The target is reactive intermediate/imine deaminase.

Target sequence: MKRVIFTNNAPAPIGPYSQAIENNGMLFISGQVPIDPATGKIVEGSIAEQTRQVMENIRAIVNAANFGNDLSKILKCTIYLSDMSLFGAMNEVYGTYFPTQPPARAAFAVKGLPLGALVEIEAVAMR

Starting antibody Fv, numbered sequentially along each chain: VH: QVQLVQSGAEVKKPGASVKVSCKAFGYTFTSYGIHWVRQAPGQGLEWVGWIHPEADVTNYAQKFQGRVTMTRDTSISTAYMELSRLRSDDTAVYYCARNTGDDLHLGIWGQGTMVTVSS VL: DIQMTQSPSSVSASVGDRVTIACRASESINNALNWYQQRPGKAPQLLIYAADDLESGVPSRFSGSGSGTDFTLTINSLQPEDFATYYCQQGSSYGLTFGGGTKLEIK

Folding the sequences together gives this model.
């Protein structure tokens, strides 16, 4: 019933969570940090580079779950920032992944993110 | 009551292998990664590698690639590190440690296992 | 790999003193910097994570600061149990790296 999603094309879990869980056509994607799965490092660069890596990690998980490769099945994103001053540059990159009908969204700053990340994004998708 | 308990000290000759165990108590073993960190006498800490028990995913420091293997037996909540083709500069205390779920800080440490490599 | 440079390598101090230990990363790690205490013959113990967050049960005389590449551990009003070796560690990547350590000795 509950299906665990795993791919080597997104960062491996380091604690008590899955990259994503699917049940009854709903896909729940754990918050993605901007780790390049090939190197195991937070990508070099500013918030723009980190946002791009986060979105590509989400795409890899969506693809591994057989929910397509264009993110059109995403219904909700929640965006966590280390500082609200990063929002504009994050939003410019994020927007390129949703050319039509962007998902529901919340975005806000938090005290800190895992691994010293500037951004983390979780998502929900449906077939 | 969360703790990691390691196997006892080992004395080995150059060229041999050693396998150190790390048994977990007080938490869900499969939920957290286990790291291995070594410390040569009088020296600092050196990361050897990591295993996530549920996914059986491993990552090794470049220095140990080809000589180290990390495994686990989830039925007894035990992680293992095996180091082969031992040489005298592998003499160290080997620790297992657990990360916390979303971060790479090591909050729980085993007591350490002394491995001595001498001819 | 991200190199961690720790200074000083040793320091002598008296009970009641304030001690500061520095750690520098070879590239930015934002706040992903952790501090450990190791008493002789014992395993390391986590003191501080995410640069400035105290681990549960750690006395408030320990504090951390810094971001990016430069970090500091401060111990206010040293106690006899604080004489140990201290290590910093970057938590920004799977390949963890540690500083070389700072031995804090009683004067």
């Amino acid at each position: 019933m509950k299906r665990v999603i795993f791919t080597n094309n997104a960062p491996a879990p380091i604690g008590p969570y899955s990259q994503a869980i699917e049940n009854n056509g709903m896909l729940f994607i754990s918050g993605q940090v901007p780790i390049d799965p090939a190197t195991g490092k937070i990508v070099e660069g500013s918030i723009a580079e980190q946002t791009r890596q986060v979105m590509e990690n989400i795409r890899a998980i969506v693809n591994a779950a057989n929910f397509g490769n264009d993110l059109s099945k995403i219904l909700k994103c929640t965006i966590y920032l280390s500082d609200m001053s990063l929002f504009g540059a994050m939003n410019e990159v994020y927007g390129t992944y949703f050319p039509t009908q962007p998902p529901a969204r919340a975005a806000f700053a938090v005290k800190g993110l895992p691994l010293g990340a500037l951004v983390e994004i979780e998502a929900v998708a449906m077939r | 009551q969360v703790q990691l308990v390691q196997s006892g000290a080992e004395v080995k000759k150059p060229g041999a292998s050693v396998k150190v165990s790390c048994k977990a108590f007080g938490y869900t073993f499969t939920s957290y990664g286990i790291h291995w960190v070594r410390q040569a006498p009088g020296q600092g800490l050196e990361w050897v590698g990591w295993i996530h028990p549920e996914a059986d995913v491993t990552n090794y420091a470049q220095k140990f690639q080809g000589r180290v293997t990390m495994t686990r037996d989830t039925s007894i909540s035990t992680a293992y590190m095996e180091l082969s083709r031992l040489r005298s500069d592998d003499t160290a205390v080997y620790y297992c440690a657990r990360n916390t779920g979303d971060d790479l800080h090591l909050g729980i440490w085993g007591q350490g296992t002394m491995v001595t490599v001498s001819s | 790999d991200i190199q961690m440079t720790q200074s000083p390598s040793s320091v002598s101090a008296s009970v009641g003193d304030r001690v500061t230990i520095a750690c520098r990363a070879s590239e930015s790690i934002n706040n992903a910097l952790n501090w450990y205490q190791q008493r002789p013959g014992k395993a390391p113990q986590l003191l501080i994570y995410a640069a400035d967050d105290l681990e549960s049960g750690v006395p408030s005389r320990f504090s951390g600061s810094g971001s990016g590449t430069d970090f500091t551990l401060t111990i206010n009003s040293l106690q006899p149990e604080d004489f140990a070796t201290y290590y910093c560690q970057q938590g920004s990547s799977y390949g963890l790296t540690f500083g070389g350590g700072t031995k804090l000795e009683i004067k």

All structures and outcomes below are computed predictions, and none has been tested experimentally.

## Step 1: Heavy-chain D102I and light-chain E27N

Heavy-chain D102 rests against target P114, and light-chain E27 lies near the like-charged target E44. With D102I and E27N together, the variant is inferior by the score to the starting design. It has no reliably predicted placement on the target, so contacts cannot explain the loss, and neither mutation can be singled out.

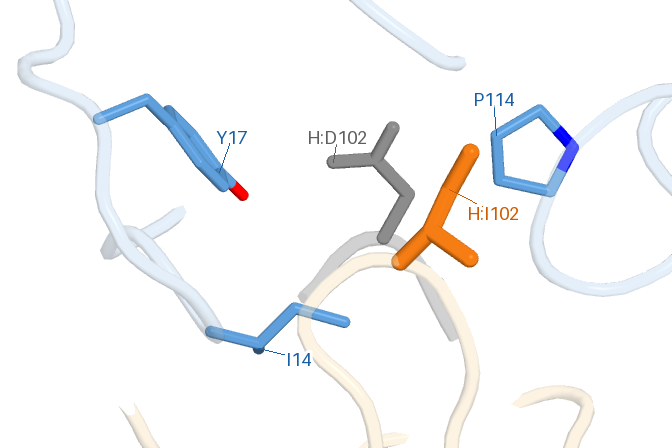
Heavy-chain D102I is shown near target I14, Y17 and P114, with the old side chain gray, the new one orange and target residues blue. Only one of the repeated predictions is pictured each time, with dashes for its possible hydrogen bonds; the discussion ignores those that don't recur across predictions.

## Step 2: Heavy-chain W50Y

W50Y replaces the CDR-H2 tryptophan that lies against target I14. The result is inferior by the score, leaving the starting design as the running best. The modelled complex is too uncertain to assign contacts, but tyrosine's smaller, more polar ring may cover the isoleucine less well.

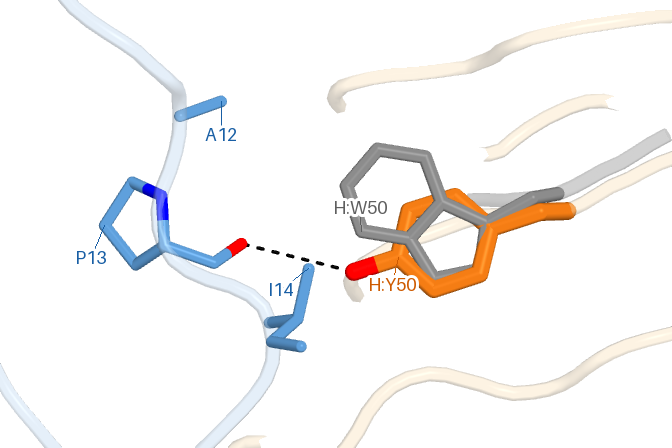
Heavy-chain W50Y is shown with target A12, P13 and I14.

## Step 3: Heavy-chain S31N and light-chain Y94L

Heavy-chain S31 in CDR-H1 touches target P16. Light-chain Y94 in CDR-L3 contacts target I14 and G40 and hydrogen-bonds to the backbones of A12 and G40. By the score, S31N with Y94L is inferior to the running best. No dependable binding geometry emerges. Losing the tyrosine ring and hydroxyl is a plausible cause, although this step does not separate the mutations.

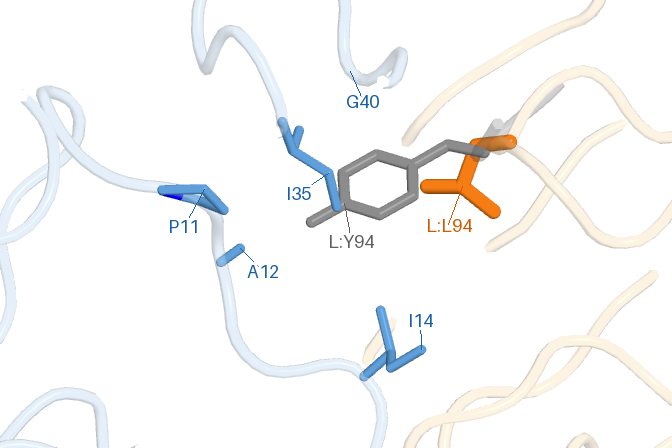
Light-chain Y94L is shown with target A12, I14, I35 and G40.

## Step 4: Heavy-chain A55Y

A55Y puts an aromatic ring in CDR-H2, where alanine makes no consistent target contact. This variant is superior by the score and becomes the running best.

Heavy-chain Y55 lies against target F6 and P13, suggesting that it covers nonpolar surface beyond alanine's reach. Elsewhere, heavy-chain Y32 gains contact with target G15, and light-chain S93 hydrogen-bonds to the backbone of target I42. Heavy-chain H52 loses contact with target I14, and light-chain Y94 loses its bond to target A12.

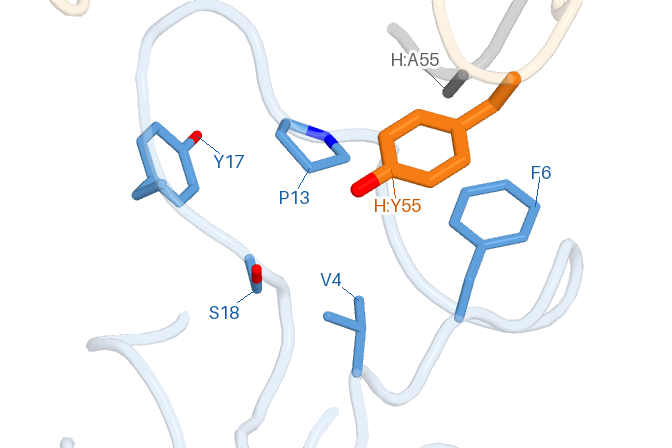
Heavy-chain A55Y is shown with target V4, F6, P13 and Y17.

## Step 5: Heavy-chain N99G

N99G removes a CDR-H3 side chain that hydrogen-bonds to the backbone of target I14. The mutant is inferior by the score to the running best. Glycine makes no lasting target contact, and other interactions shift: the two lost in step 4 return, while the two gained elsewhere in that step disappear, as does a contact between heavy-chain D102 and target Y17. The missing amide bond and a more flexible loop may both contribute.

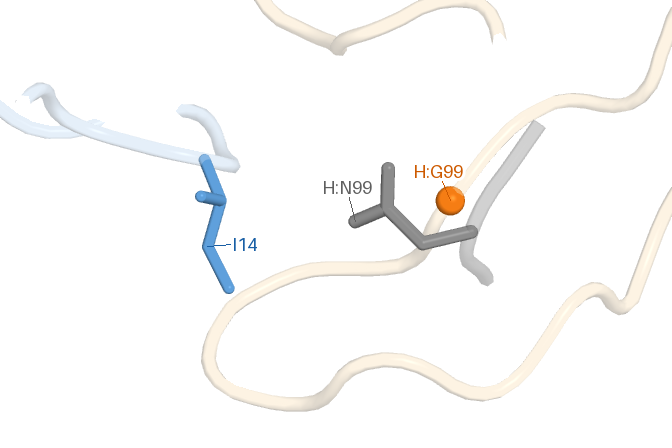
Heavy-chain N99G is shown with target I14.

## Step 6: Light-chain G95S

Light-chain G95 in CDR-L3 has no persistent contact with the target. G95S proves superior by the score and is carried forward alongside heavy-chain A55Y.

The serine also makes no steady contact, but other residues engage. Light-chain I2 meets target K41, and light-chain E27 forms a salt bridge with the same lysine. A backbone hydrogen bond from light-chain S92 to target I42 replaces the bond from S93. The benefit is probably indirect, with serine restricting the loop to a shape that suits this patch.

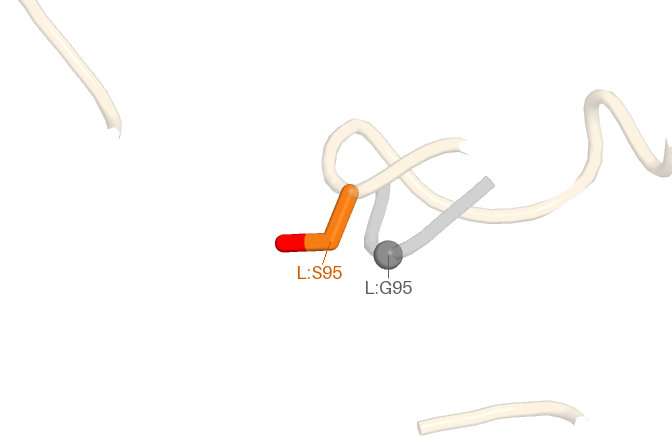
Light-chain G95S is shown, with no target residue close enough to draw.

## Step 7: Heavy-chain S31D

S31D introduces a negative charge where serine touches target P16. The variant is comparable to the running best by the score and is not retained. Aspartate keeps the proline contact and adds no other, which may explain the lack of effect.

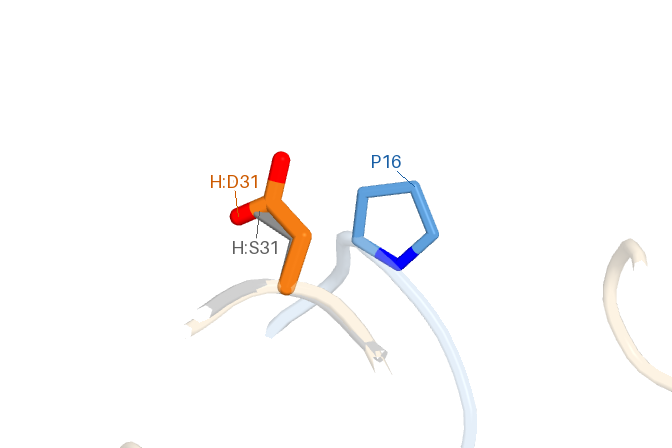
Heavy-chain S31D is shown with target P16.

## Step 8: Heavy-chain D102F

In the running best, heavy-chain D102 in CDR-H3 sits against target Y17. D102F leaves the score essentially unchanged, and the aspartate stays. The phenylalanine contacts target L113 and P114, while heavy-chain W50 loses contact with target I14. One hydrophobic interaction may simply offset the other.

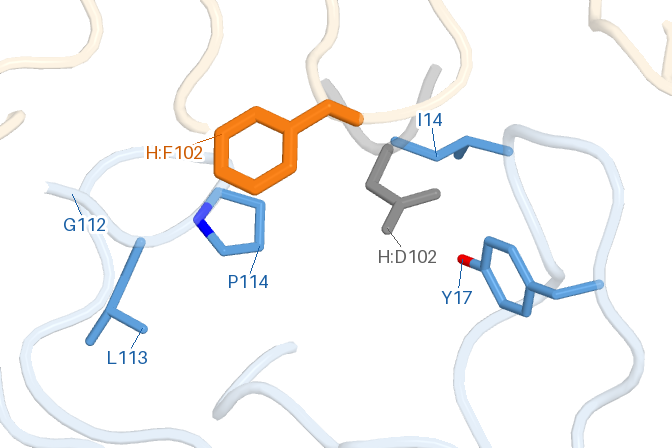
Heavy-chain D102F is shown with target I14, Y17, L113 and P114.

## Step 9: Light-chain Y94N

Light-chain Y94 now contacts target I14, I35, G40 and L115 and hydrogen-bonds to the backbones of A12 and G40. Y94N is far inferior by the score to the running best. Asparagine keeps only the interactions with G40, and light-chain I2 separates from target K41. The short amide apparently can neither fill the hydrophobic space nor reach target A12.

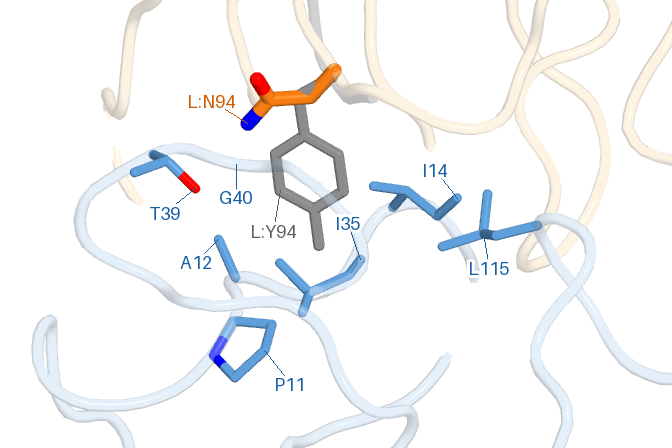
Light-chain Y94N is shown with target A12, I14, I35, G40 and L115.

## Step 10: Heavy-chain S31D and H52Q

This step combines S31D, at the serine touching target P16, with H52Q, at a CDR-H2 histidine resting against target P13. The pair is superior by the score, and both mutations enter the running best.

Heavy-chain Q52 hydrogen-bonds to the backbone of target P13. Heavy-chain D31 contacts target G15 and P16 and forms a backbone-to-backbone bond with G15. Since S31D alone makes little difference in step 7, H52Q appears necessary for the gain, either by itself or in cooperation with the aspartate. Glutamine's flexible amide may reach the proline carbonyl more readily than histidine does.

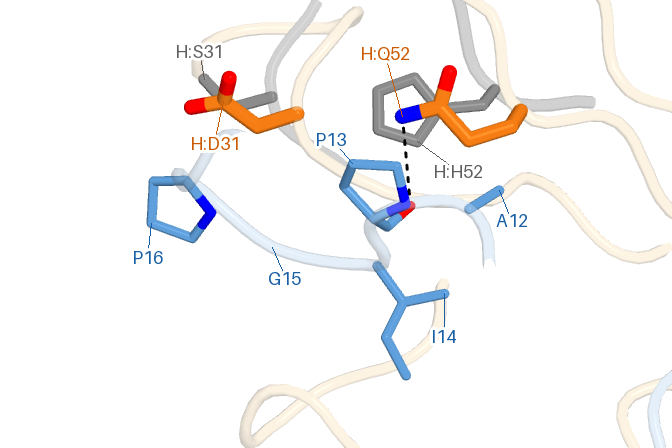
Heavy-chain S31D and H52Q are shown with target P13, I14, G15 and P16.

## Step 11: Light-chain Y94W

Y94W enlarges the aromatic residue that hydrogen-bonds to the backbones of target A12 and G40. Against the running best, it is far inferior by the score. Tryptophan touches target P11, A12, I35 and G40 and keeps the G40 bond, but loses the bond to A12. Heavy-chain contacts also shift, including the loss of D31 packing against target G15. Extra ring surface seems a poor substitute for tyrosine's hydroxyl and fit.

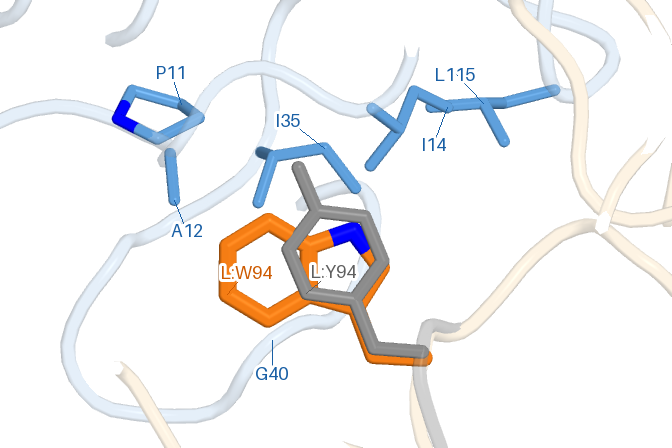
Light-chain Y94W is shown with target P11, A12, I35 and G40.

## Step 12: Heavy-chain Y32L and light-chain D53K

Heavy-chain Y32 in CDR-H1 covers target G15 and P16, while light-chain D53 in CDR-L2 only grazes target K111. Y32L and D53K together make the design far inferior by the score.

The leucine merely brushes target I14, G15 and P16, and the new lysine has no stable target contact. Heavy-chain D31 and Q52 both lose their hydrogen bonds to the target. Removing the flat ring may loosen this region, and placing a positive charge near target K111 may also be unfavorable, but the two effects cannot be separated.

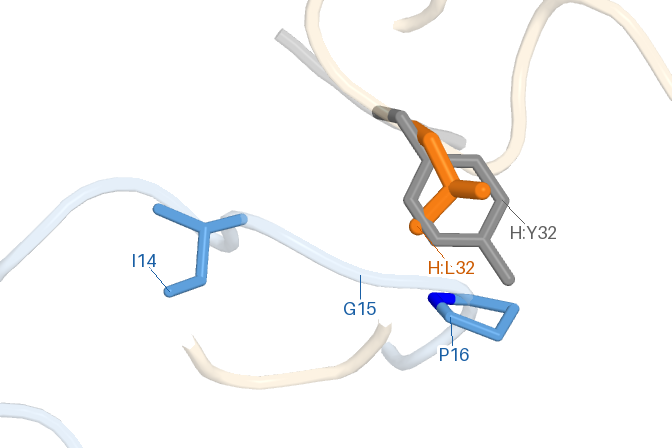
Heavy-chain Y32L is shown with target I14, G15 and P16.

## Step 13: Heavy-chain D103V

Heavy-chain D103 in CDR-H3 contacts target P114 and hydrogen-bonds to the backbone of L115. By the score, D103V is far inferior to the running best. Valine preserves the proline contact, but its side chain cannot accept a hydrogen bond, which probably accounts for much of the loss. Elsewhere, heavy-chain D102 gains contact with target Y17, and heavy-chain D31 loses its packing against target G15.

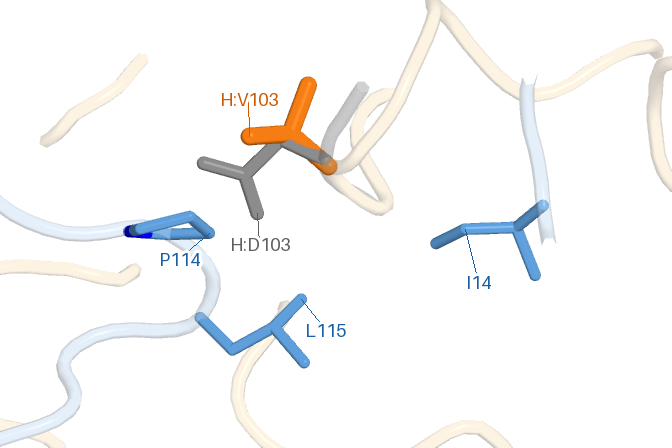
Heavy-chain D103V is shown with target I14, P114 and L115.

## Step 14: Heavy-chain Q52V

Q52V exchanges the amide bonded to the backbone of target P13 for a short, branched hydrocarbon. The variant is far inferior by the score, and the running best stands. Valine scarcely reaches P13, and heavy-chain D31 and Y32 lose their interactions with target G15. This suggests that the glutamine also helps hold the target loop against CDR-H1.

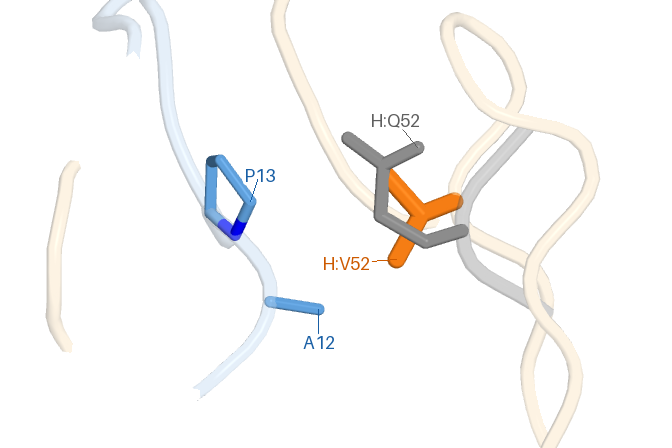
Heavy-chain Q52V is shown with target A12 and P13.

## The final design and the target's preferences

The best design overall comes from step 10 and carries heavy-chain S31D, H52Q and A55Y with light-chain G95S. It is far superior by the score to the starting design, and its interface is predicted with confidence.

Final sequence: VH: QVQLVQSGAEVKKPGASVKVSCKAFGYTFTDYGIHWVRQAPGQGLEWVGWIQPEYDVTNYAQKFQGRVTMTRDTSISTAYMELSRLRSDDTAVYYCARNTGDDLHLGIWGQGTMVTVSS VL: DIQMTQSPSSVSASVGDRVTIACRASESINNALNWYQQRPGKAPQLLIYAADDLESGVPSRFSGSGSGTDFTLTINSLQPEDFATYYCQQGSSYSLTFGGGTKLEIK

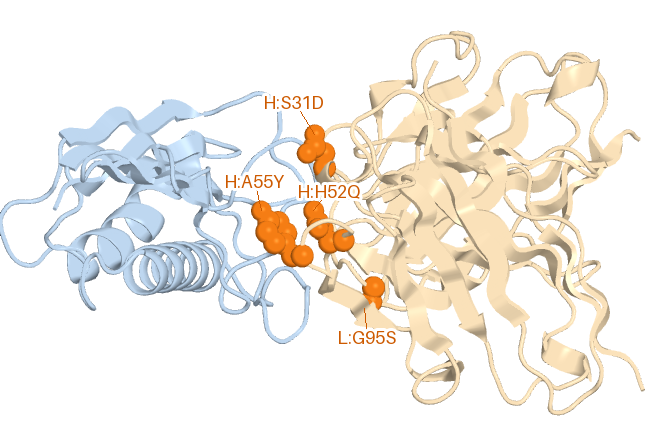
The final complex is shown with the target pale blue, the binder pale orange and side chains that differ from the start as orange spheres.

The predictions favor a binder whose polar side chains meet the exposed backbone of the target's loops. Heavy-chain Q52, N99 and D103 bond to target P13, I14 and L115, respectively, and light-chain Y94 bonds to target A12. Around these bonds, the predictions favor aromatic rings on nonpolar surface: heavy-chain W50 on target I14, heavy-chain Y55 on target F6 and P13, and probably heavy-chain Y32 on target G15 and P16. Serine is preferred to glycine at light-chain position 95, apparently for loop shape.

Heavy-chain positions 31 and 102 look more tolerant, accepting aspartate and phenylalanine, respectively, with little change. The predictions disfavor replacing the backbone-bonding side chains with valine or glycine, shrinking heavy-chain W50, and exchanging light-chain Y94 for either a short amide or a larger ring.